# Swapping residues in a minibinder against a putative gamma-glutamylcyclotransferase

The target was a putative gamma-glutamylcyclotransferase from Thermomonosporaceae.

Target sequence: MDPEALFVYGSLQFPEVLFALIDRVPDHEPVAAEGWRVTTLPGRVYPGLVPARTTATGYLLTGLTPQEWQVLDAFEDPVYELVRVDLADGRHGWTYACNEGADVGPDDWSPEHFETQHLPAYVIRCEAWRRRYEASEQVS

Starting binder: QRSIFSEEAEREESIRRMRRLLKIYYFLEKRLAKMSKNPSGSAAEQIIQLEALLEFIRIELRAMLSSDSSFNFHV

The predicted pose of the binder on its target:
């Protein structure tokens, strides 16, 4: 498989977050996915992705190693499931979309709002999560 | 008492975390510098928060350096 590319539309758009989670910033480029909307998730600072008659913008990450995929998959909220996505430029990839049970907010999620209000503290949370993840891997 | 191998594993984990925190410090410091060049009223609270996060990282790094004499860093 494998998954060759990951479409990211939320917190993983930010290099600081990627570095905190997987220790590097993968190759990434701006892309769009038609038929999707990036929505708020009540109680969370990060968004969800749901089907809609709109276009979601984000980035396509490429060259992720199997270990990096494992870290990102373990990091993702259980409200997501990994699904195939068709990109506006004809390429294909994977993305973490809301599963059936997700409670989604009424508003569109703003990357600019996240960046100014939440990103620095969120990066610290990601680093703390990664430290705990590494500790659990060494025990097992 | 822990074995020498256990101490070495803990030291290696500390070094990895220190490198990660240094890179995160670098990213956040650049963000602070950018905000400080173009301050606005709404940015003042975010600047204070960011300065606190940078101070948290500095405290963590100093604690890690104090507890491990194998780190021979000079300021």
């Amino acid at each position: 498989m494998d998954p060759e590319a990951l479409f990211v539309y939320g917190s993983l758009q930010f290099p600081e977050v990627l570095f905190a989670l997987i220790d590097r910033v993968p190759d990434h480029e701006p892309v769009a996915a038609e038929g999707w909307r990036v929505t708020t998730l009540p109680g969370r600072v990060y968004p969800g992705l749901v089907p809609a008659r709109t276009t979601a913008t984000g980035y396509l990450l490429t060259g992720l190693t199997p270990q990096e995929w494992q870290v990102l998959d373990a990091f993702e909220d259980p409200v997501y499931e990994l699904v195939r996505v068709d990109l506006a430029d004809g390429r294909h990839g994977w993305t973490y979309a809301c599963n059936e049970g997700a409670d989604v907010g009424p508003d569109d999620w703003s990357p600019e709002h996240f960046e100014t209000q939440h990103l620095p503290a969120y990066v610290i949370r990601c680093e703390a999560w990664r430290r705990r993840y590494e500790a659990s891997e060494q025990v097992s | 008492q822990r074995s020498i191998f256990s101490e070495e594993a803990e030291r290696e984990e500390s070094i990895r975390r220190m490198r990660r925190l240094l890179k995160i410090y670098y990213f956040l410091e650049k963000r602070l510098a950018k905000m400080s060049k173009n301050p606005s009223g709404s940015a003042a609270e975010q600047i204070i928060q960011l300065e606190a996060l940078l101070e948290f990282i500095r405290i963590e790094l100093r604690a890690m350096l104090s507890s491990d004499s194998s780190f021979n860093f000079h300021v």

Every structure and every effect on binding described here was predicted by computation, and none was measured.

Round 1. Swapping I24A in the binder's first helix and Q49L in its second lowered predicted affinity. Neither this variant nor the starting design could be placed reliably on the target, so there were no contacts to explain the drop. The starting design remained the reference, the best so far and the base for the next swap.

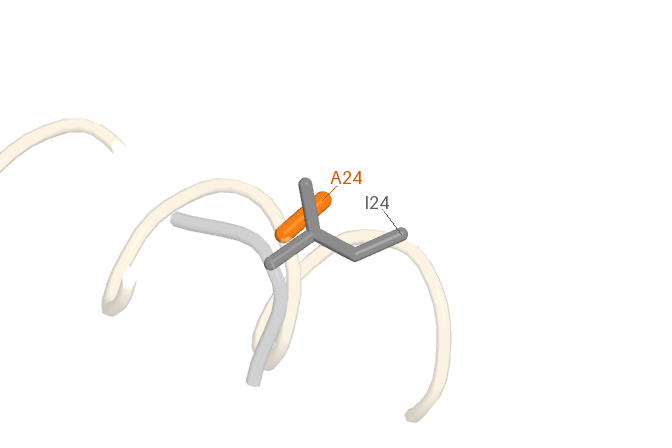
I24A with the old binder overlaid on the new pose and no target residue in range; close-ups show old side chains in gray, new ones in orange and target residues in blue. Here and below, any dashes link polar atoms that lie close in one sampled model; the text counts only contacts that most of the models share.

Round 2. R20K, in the first helix, also gave lower predicted affinity and was dropped. Lysine kept the positive charge, but with the binder's placement still uncertain, I could not tie the loss to any interaction.

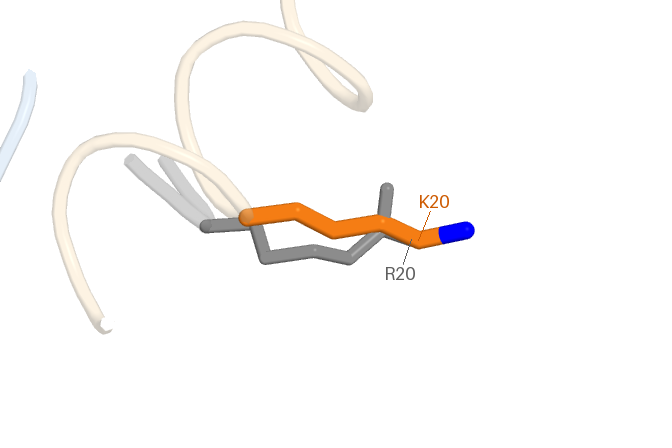
R20K with the old binder overlaid on the new pose and no target residue near enough to draw.

Round 3. With A9R, early in the first helix, predicted affinity was higher, and this became the reference. The binder now had a credible position on the target. Yet the arginine made no consistent contact there, so direct interactions did not account for the gain.

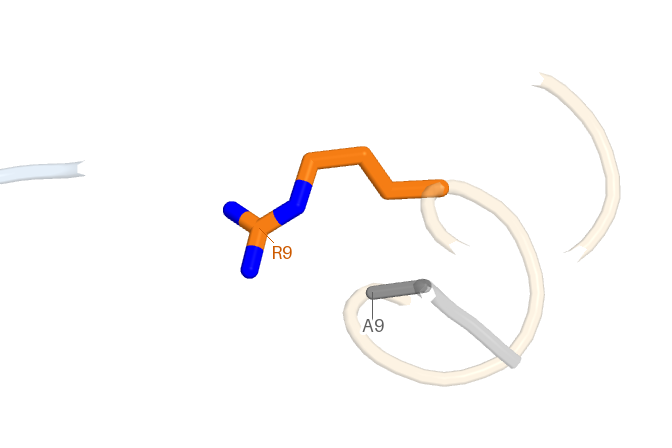
A9R, with no target residue near enough to draw.

Round 4. Q46A and F56H, both in the second helix, left predicted affinity about the same. Binder Q46 had rested against target T116, which alanine only grazed, and F56 had lain against target I124, with which histidine kept no regular contact. Both contacts seemed dispensable, although the swaps were not tested separately. Neither was kept.

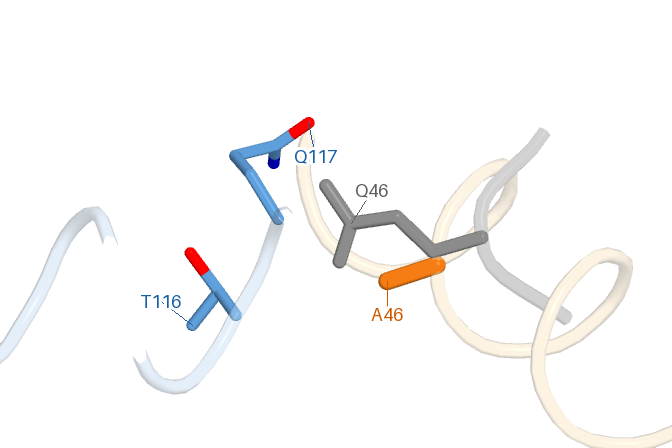
Q46A beside target T116 and Q117.

Round 5. Predicted affinity was much lower for L21A with L50G, and the pair was discarded. Binder L21, in the first helix, had leaned on target E127, and L50, in the second, on target P120. The variant had no dependable placement. Both swaps removed nonpolar bulk, and glycine also tends to destabilize helices, but I could not apportion the damage.

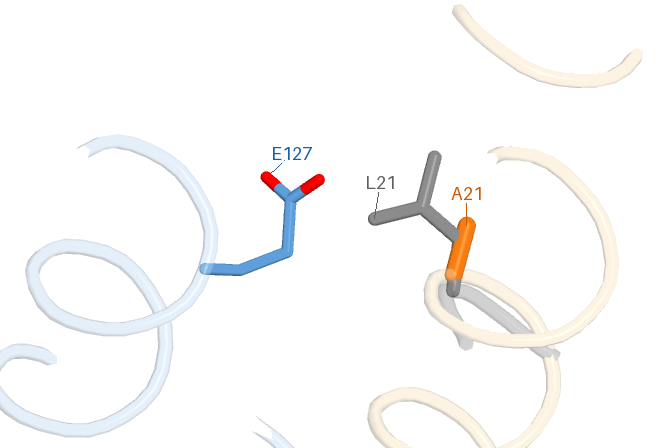
L21A near target E127, with the variant overlaid on the earlier design's pose.

Round 6. L50E alone lowered predicted affinity and was not kept. The leucine had met target P120, whereas with glutamate the binding arrangement became uncertain. A carboxylate is a poor partner for a proline ring, which suggested that this position needed a nonpolar side chain.

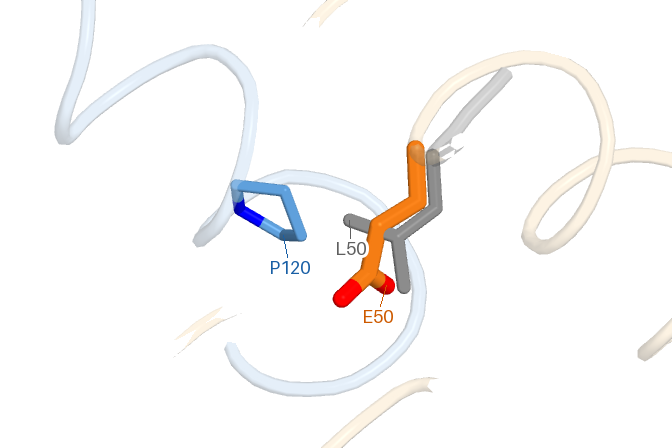
L50E near target P120, with the variant overlaid on the earlier design's pose.

Round 7. F27M, in the first helix, raised predicted affinity and was carried forward. Phenylalanine had contacted target E16 and F19; methionine kept both and also reached P15. Its flexible, unbranched side chain may have followed the surface of this target helix more closely than a rigid ring could.

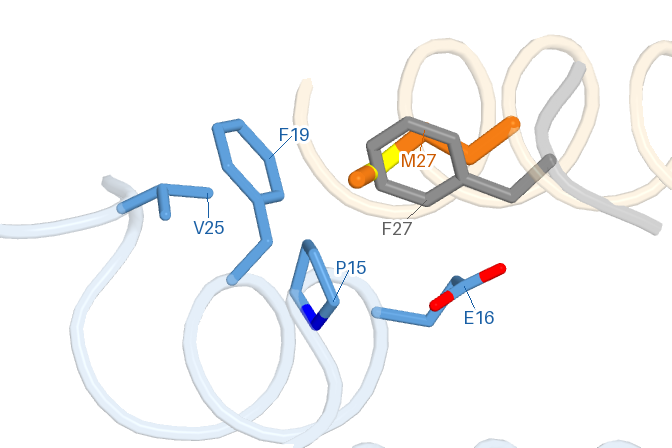
F27M with target P15, E16, F19 and V25.

Round 8. Predicted affinity fell with I24L, and the reference stood. Isoleucine had sat against target A20, V123 and E127, and leucine added E16 and F19 to these. Elsewhere, binder L53 gained target I124 while binder R20 lost its packing against E127. Touching more residues evidently did not mean fitting better, and isoleucine's branching close to the backbone may have suited the space.

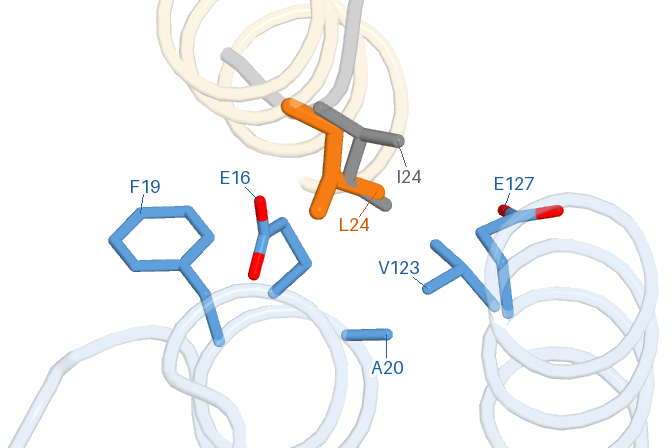
I24L among target E16, F19, A20, V123 and E127.

Round 9. R31K, further along the first helix, was rejected for lower predicted affinity. Arginine had formed salt bridges with target E16 and E115 and lain against E115 and L119. Lysine held no lasting contact, and the binder sat differently on the target. Charge alone was apparently insufficient, perhaps because arginine's broad guanidinium group can span two carboxylates more easily than lysine's single amine.

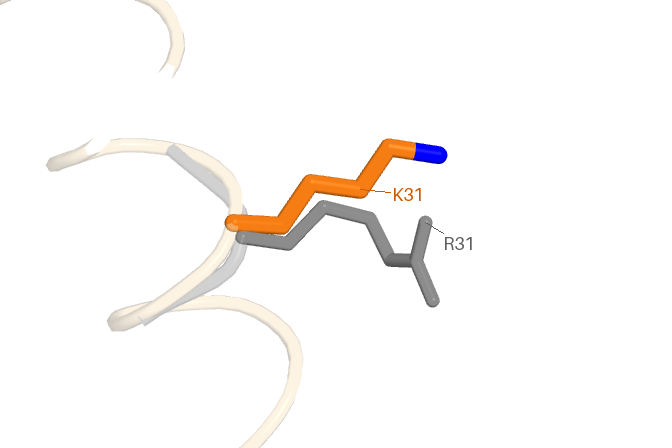
R31K with the old binder overlaid on the new pose and no target residue near enough to draw.

Round 10. Q49S gave lower predicted affinity, so glutamine stayed. It had only brushed target Q117, and the shorter serine had no regular partner. The shifts at binder L53 and R20 seen in round 8 recurred. Reach may have mattered here, though so faint a contact was a thin explanation.

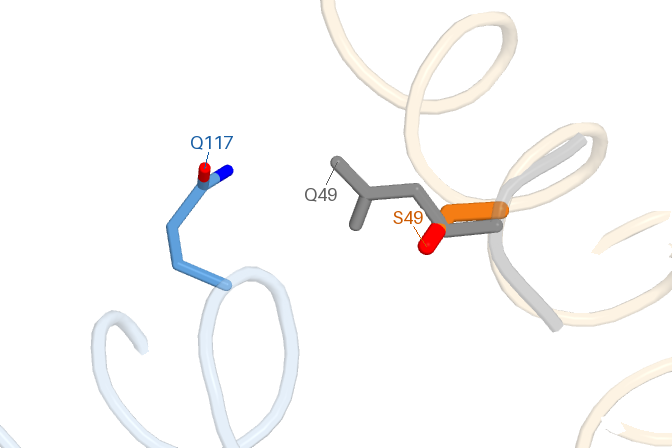
Q49S beside target Q117.

Round 11. For M27Y, predicted affinity was lower, and methionine was retained. Tyrosine contacted the same target residues, P15, E16 and F19, so the set of partners did not explain the difference. Both aromatic residues tried here had now done worse than methionine, consistent with a preference for flexibility.

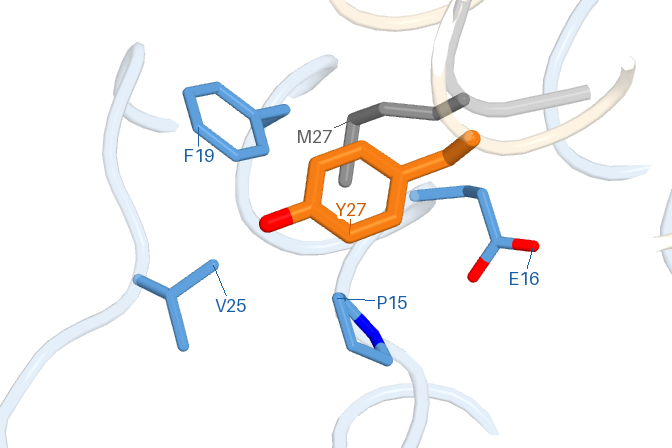
M27Y with target P15, E16, F19 and V25.

Round 12. R17K together with L21F, both in the first helix, made predicted affinity much lower, and the reference was unchanged. Binder R17 had formed a salt bridge with target E127 and packed against it and R131, despite the latter's like charge. L21 had also touched E127. The variant could not be positioned with confidence. A weakened salt bridge or a crowding ring could each have been responsible.

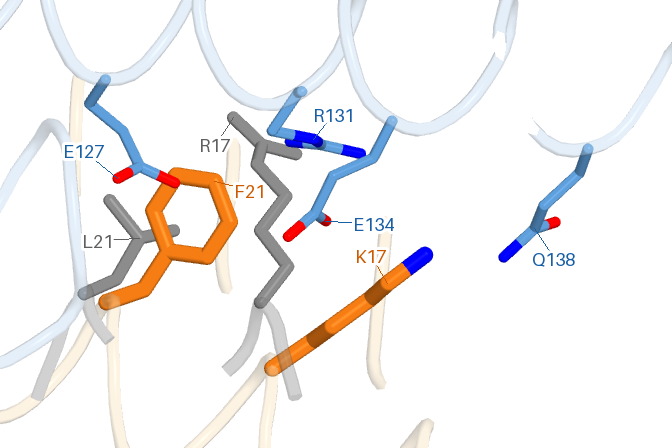
R17K and L21F with target E127, R131, E134 and Q138.

Round 13. I24Y sent predicted affinity much lower and was discarded. Isoleucine had fitted between target A20, V123 and E127, but tyrosine left the complex without a trustworthy arrangement. Taken with the milder loss for leucine, this suggested a snug site, sensitive to shape and intolerant of a large ring.

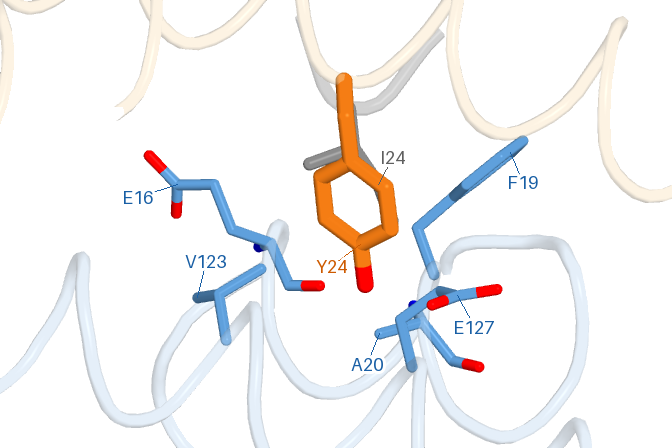
I24Y among target E16, F19, A20, V123 and E127, with the variant overlaid on the earlier design's pose.

Round 14. L28F, one helical turn further on, gave higher predicted affinity and became the reference. Leucine had touched only target P120, whereas phenylalanine spread across E16, L119, P120 and V123. It probably covered a largely nonpolar patch that leucine had left underfilled. Binder L53 also traded target A121 for I124, and binder R20 came away from E127. Similar shifts had accompanied losses in rounds 8 and 10, so the ring itself was the likelier source of the gain.

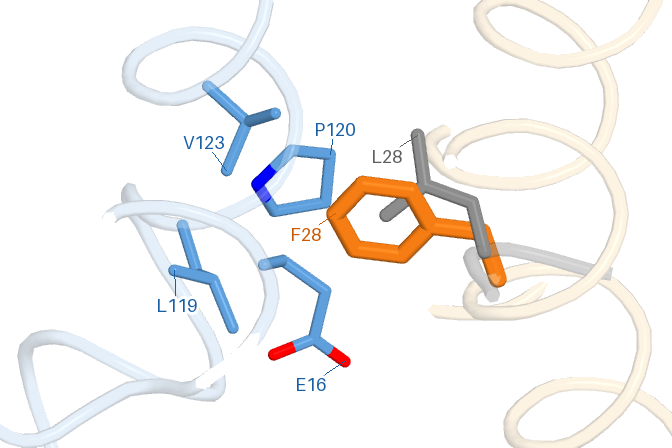
L28F against target E16, L119, P120 and V123.

Round 15. R62E, in the second helix, made no appreciable difference to predicted affinity and was not adopted. Neither residue engaged the target consistently, which presumably explained why even a charge reversal was tolerated.

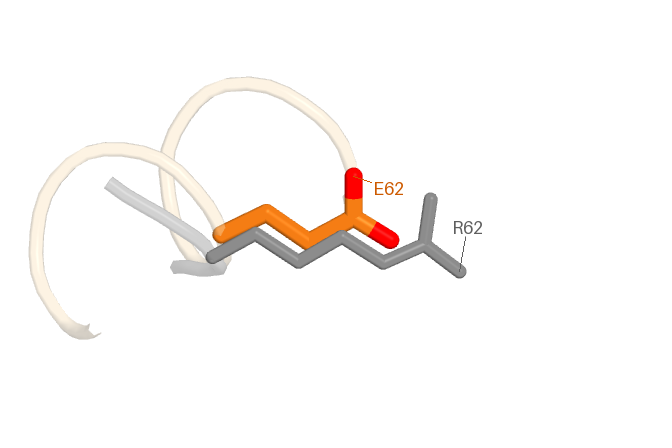
R62E, with no target residue near enough to draw.

Round 16. Predicted affinity was essentially unchanged by R9Q. Arginine had by now been skimming target Q138, and glutamine settled more fully against it. A positive charge therefore did not seem essential at this position in this background, but arginine stayed in the reference.

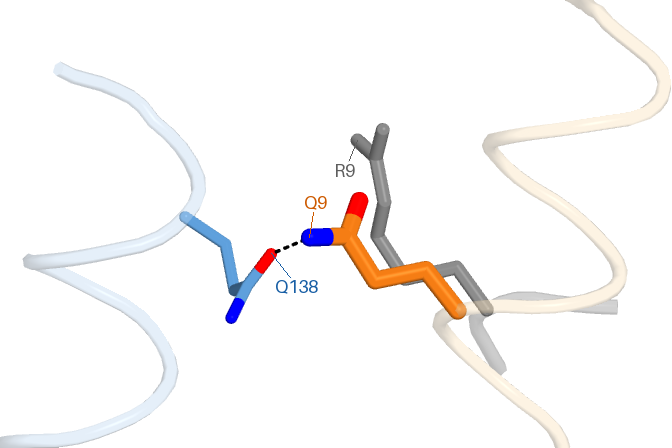
R9Q beside target Q138.

Round 17. Combining E13L in the first helix with L50I in the second raised predicted affinity, and both were carried forward. Binder position 13 gave up a hydrogen bond to target Q138 and packed against E134 instead. Isoleucine at 50 touched target P120 more lightly than leucine had, while neighboring binder Q49 gained contact with P120 and a hydrogen bond to the backbone of target Q117. Removing a negative charge near E134 may have helped, as may the closer seating of Q49, but neither swap was tested alone.

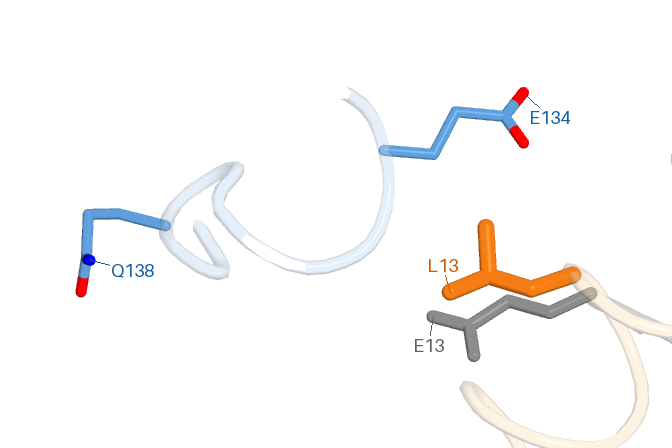
E13L with target E134 and Q138.

Round 18. E45T, in the second helix, left predicted affinity about level and was not kept. Glutamate had grazed target Q117, and threonine grazed both T116 and Q117. With such light contacts either way, the position appeared peripheral.

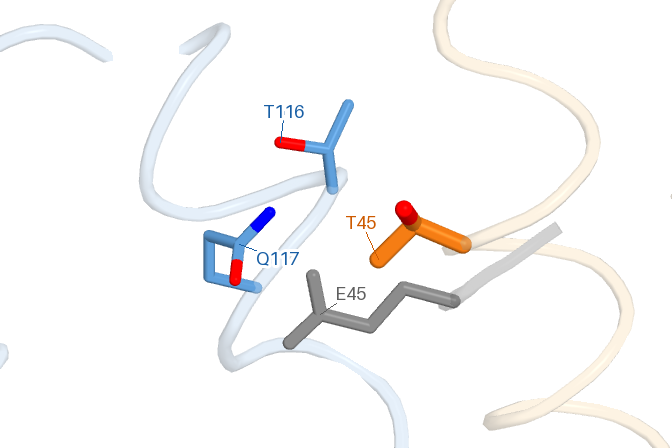
E45T beside target T116 and Q117.

The best design was the one from round 17, carrying A9R, E13L, F27M, L28F and L50I. Its predicted affinity was much higher than the starting design's, and its interface was modelled with confidence.

Final binder: QRSIFSEERERELSIRRMRRLLKIYYMFEKRLAKMSKNPSGSAAEQIIQIEALLEFIRIELRAMLSSDSSFNFHV

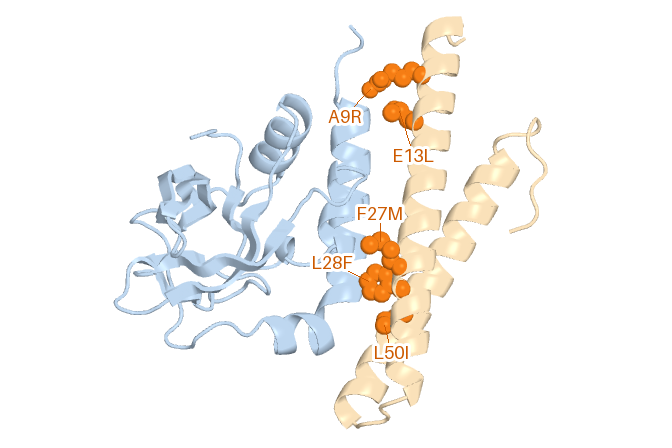
The final complex, with the target in pale blue, the binder in pale orange and the side chains that differ from the start as orange spheres.

For this target, the predictions favored a nonpolar center on the binder's first helix: compact isoleucine at 24 against target A20, V123 and E127, flexible methionine at 27 against P15, E16 and F19, and phenylalanine at 28 over L119, P120 and V123. Basic binder residues flanked it and met the target's acidic ones. R31 bridged target E16 and E115, R17 paired with E127, R20 with D23 and E134, R16 with E134, and R9 with E137. Of these, R31 had the clearest support from a single swap, while R9 was replaceable by glutamine when tested. Binder L13 and L21 added packing against target E134 and E127, though neither was varied alone.

On the binder's second helix, the predictions favored glutamine at 49, reaching the backbone of target Q117, and an aliphatic residue at 50, near target P120. Binder L53 covered P120 and I124, and positions 45, 46, 56 and 62 tolerated the swaps tried. The changes to avoid were leucine and especially tyrosine at 24, aromatic rings at 27, lysine at 31, serine at 49 and glutamate at 50, along with the pairs L21A with L50G and R17K with L21F.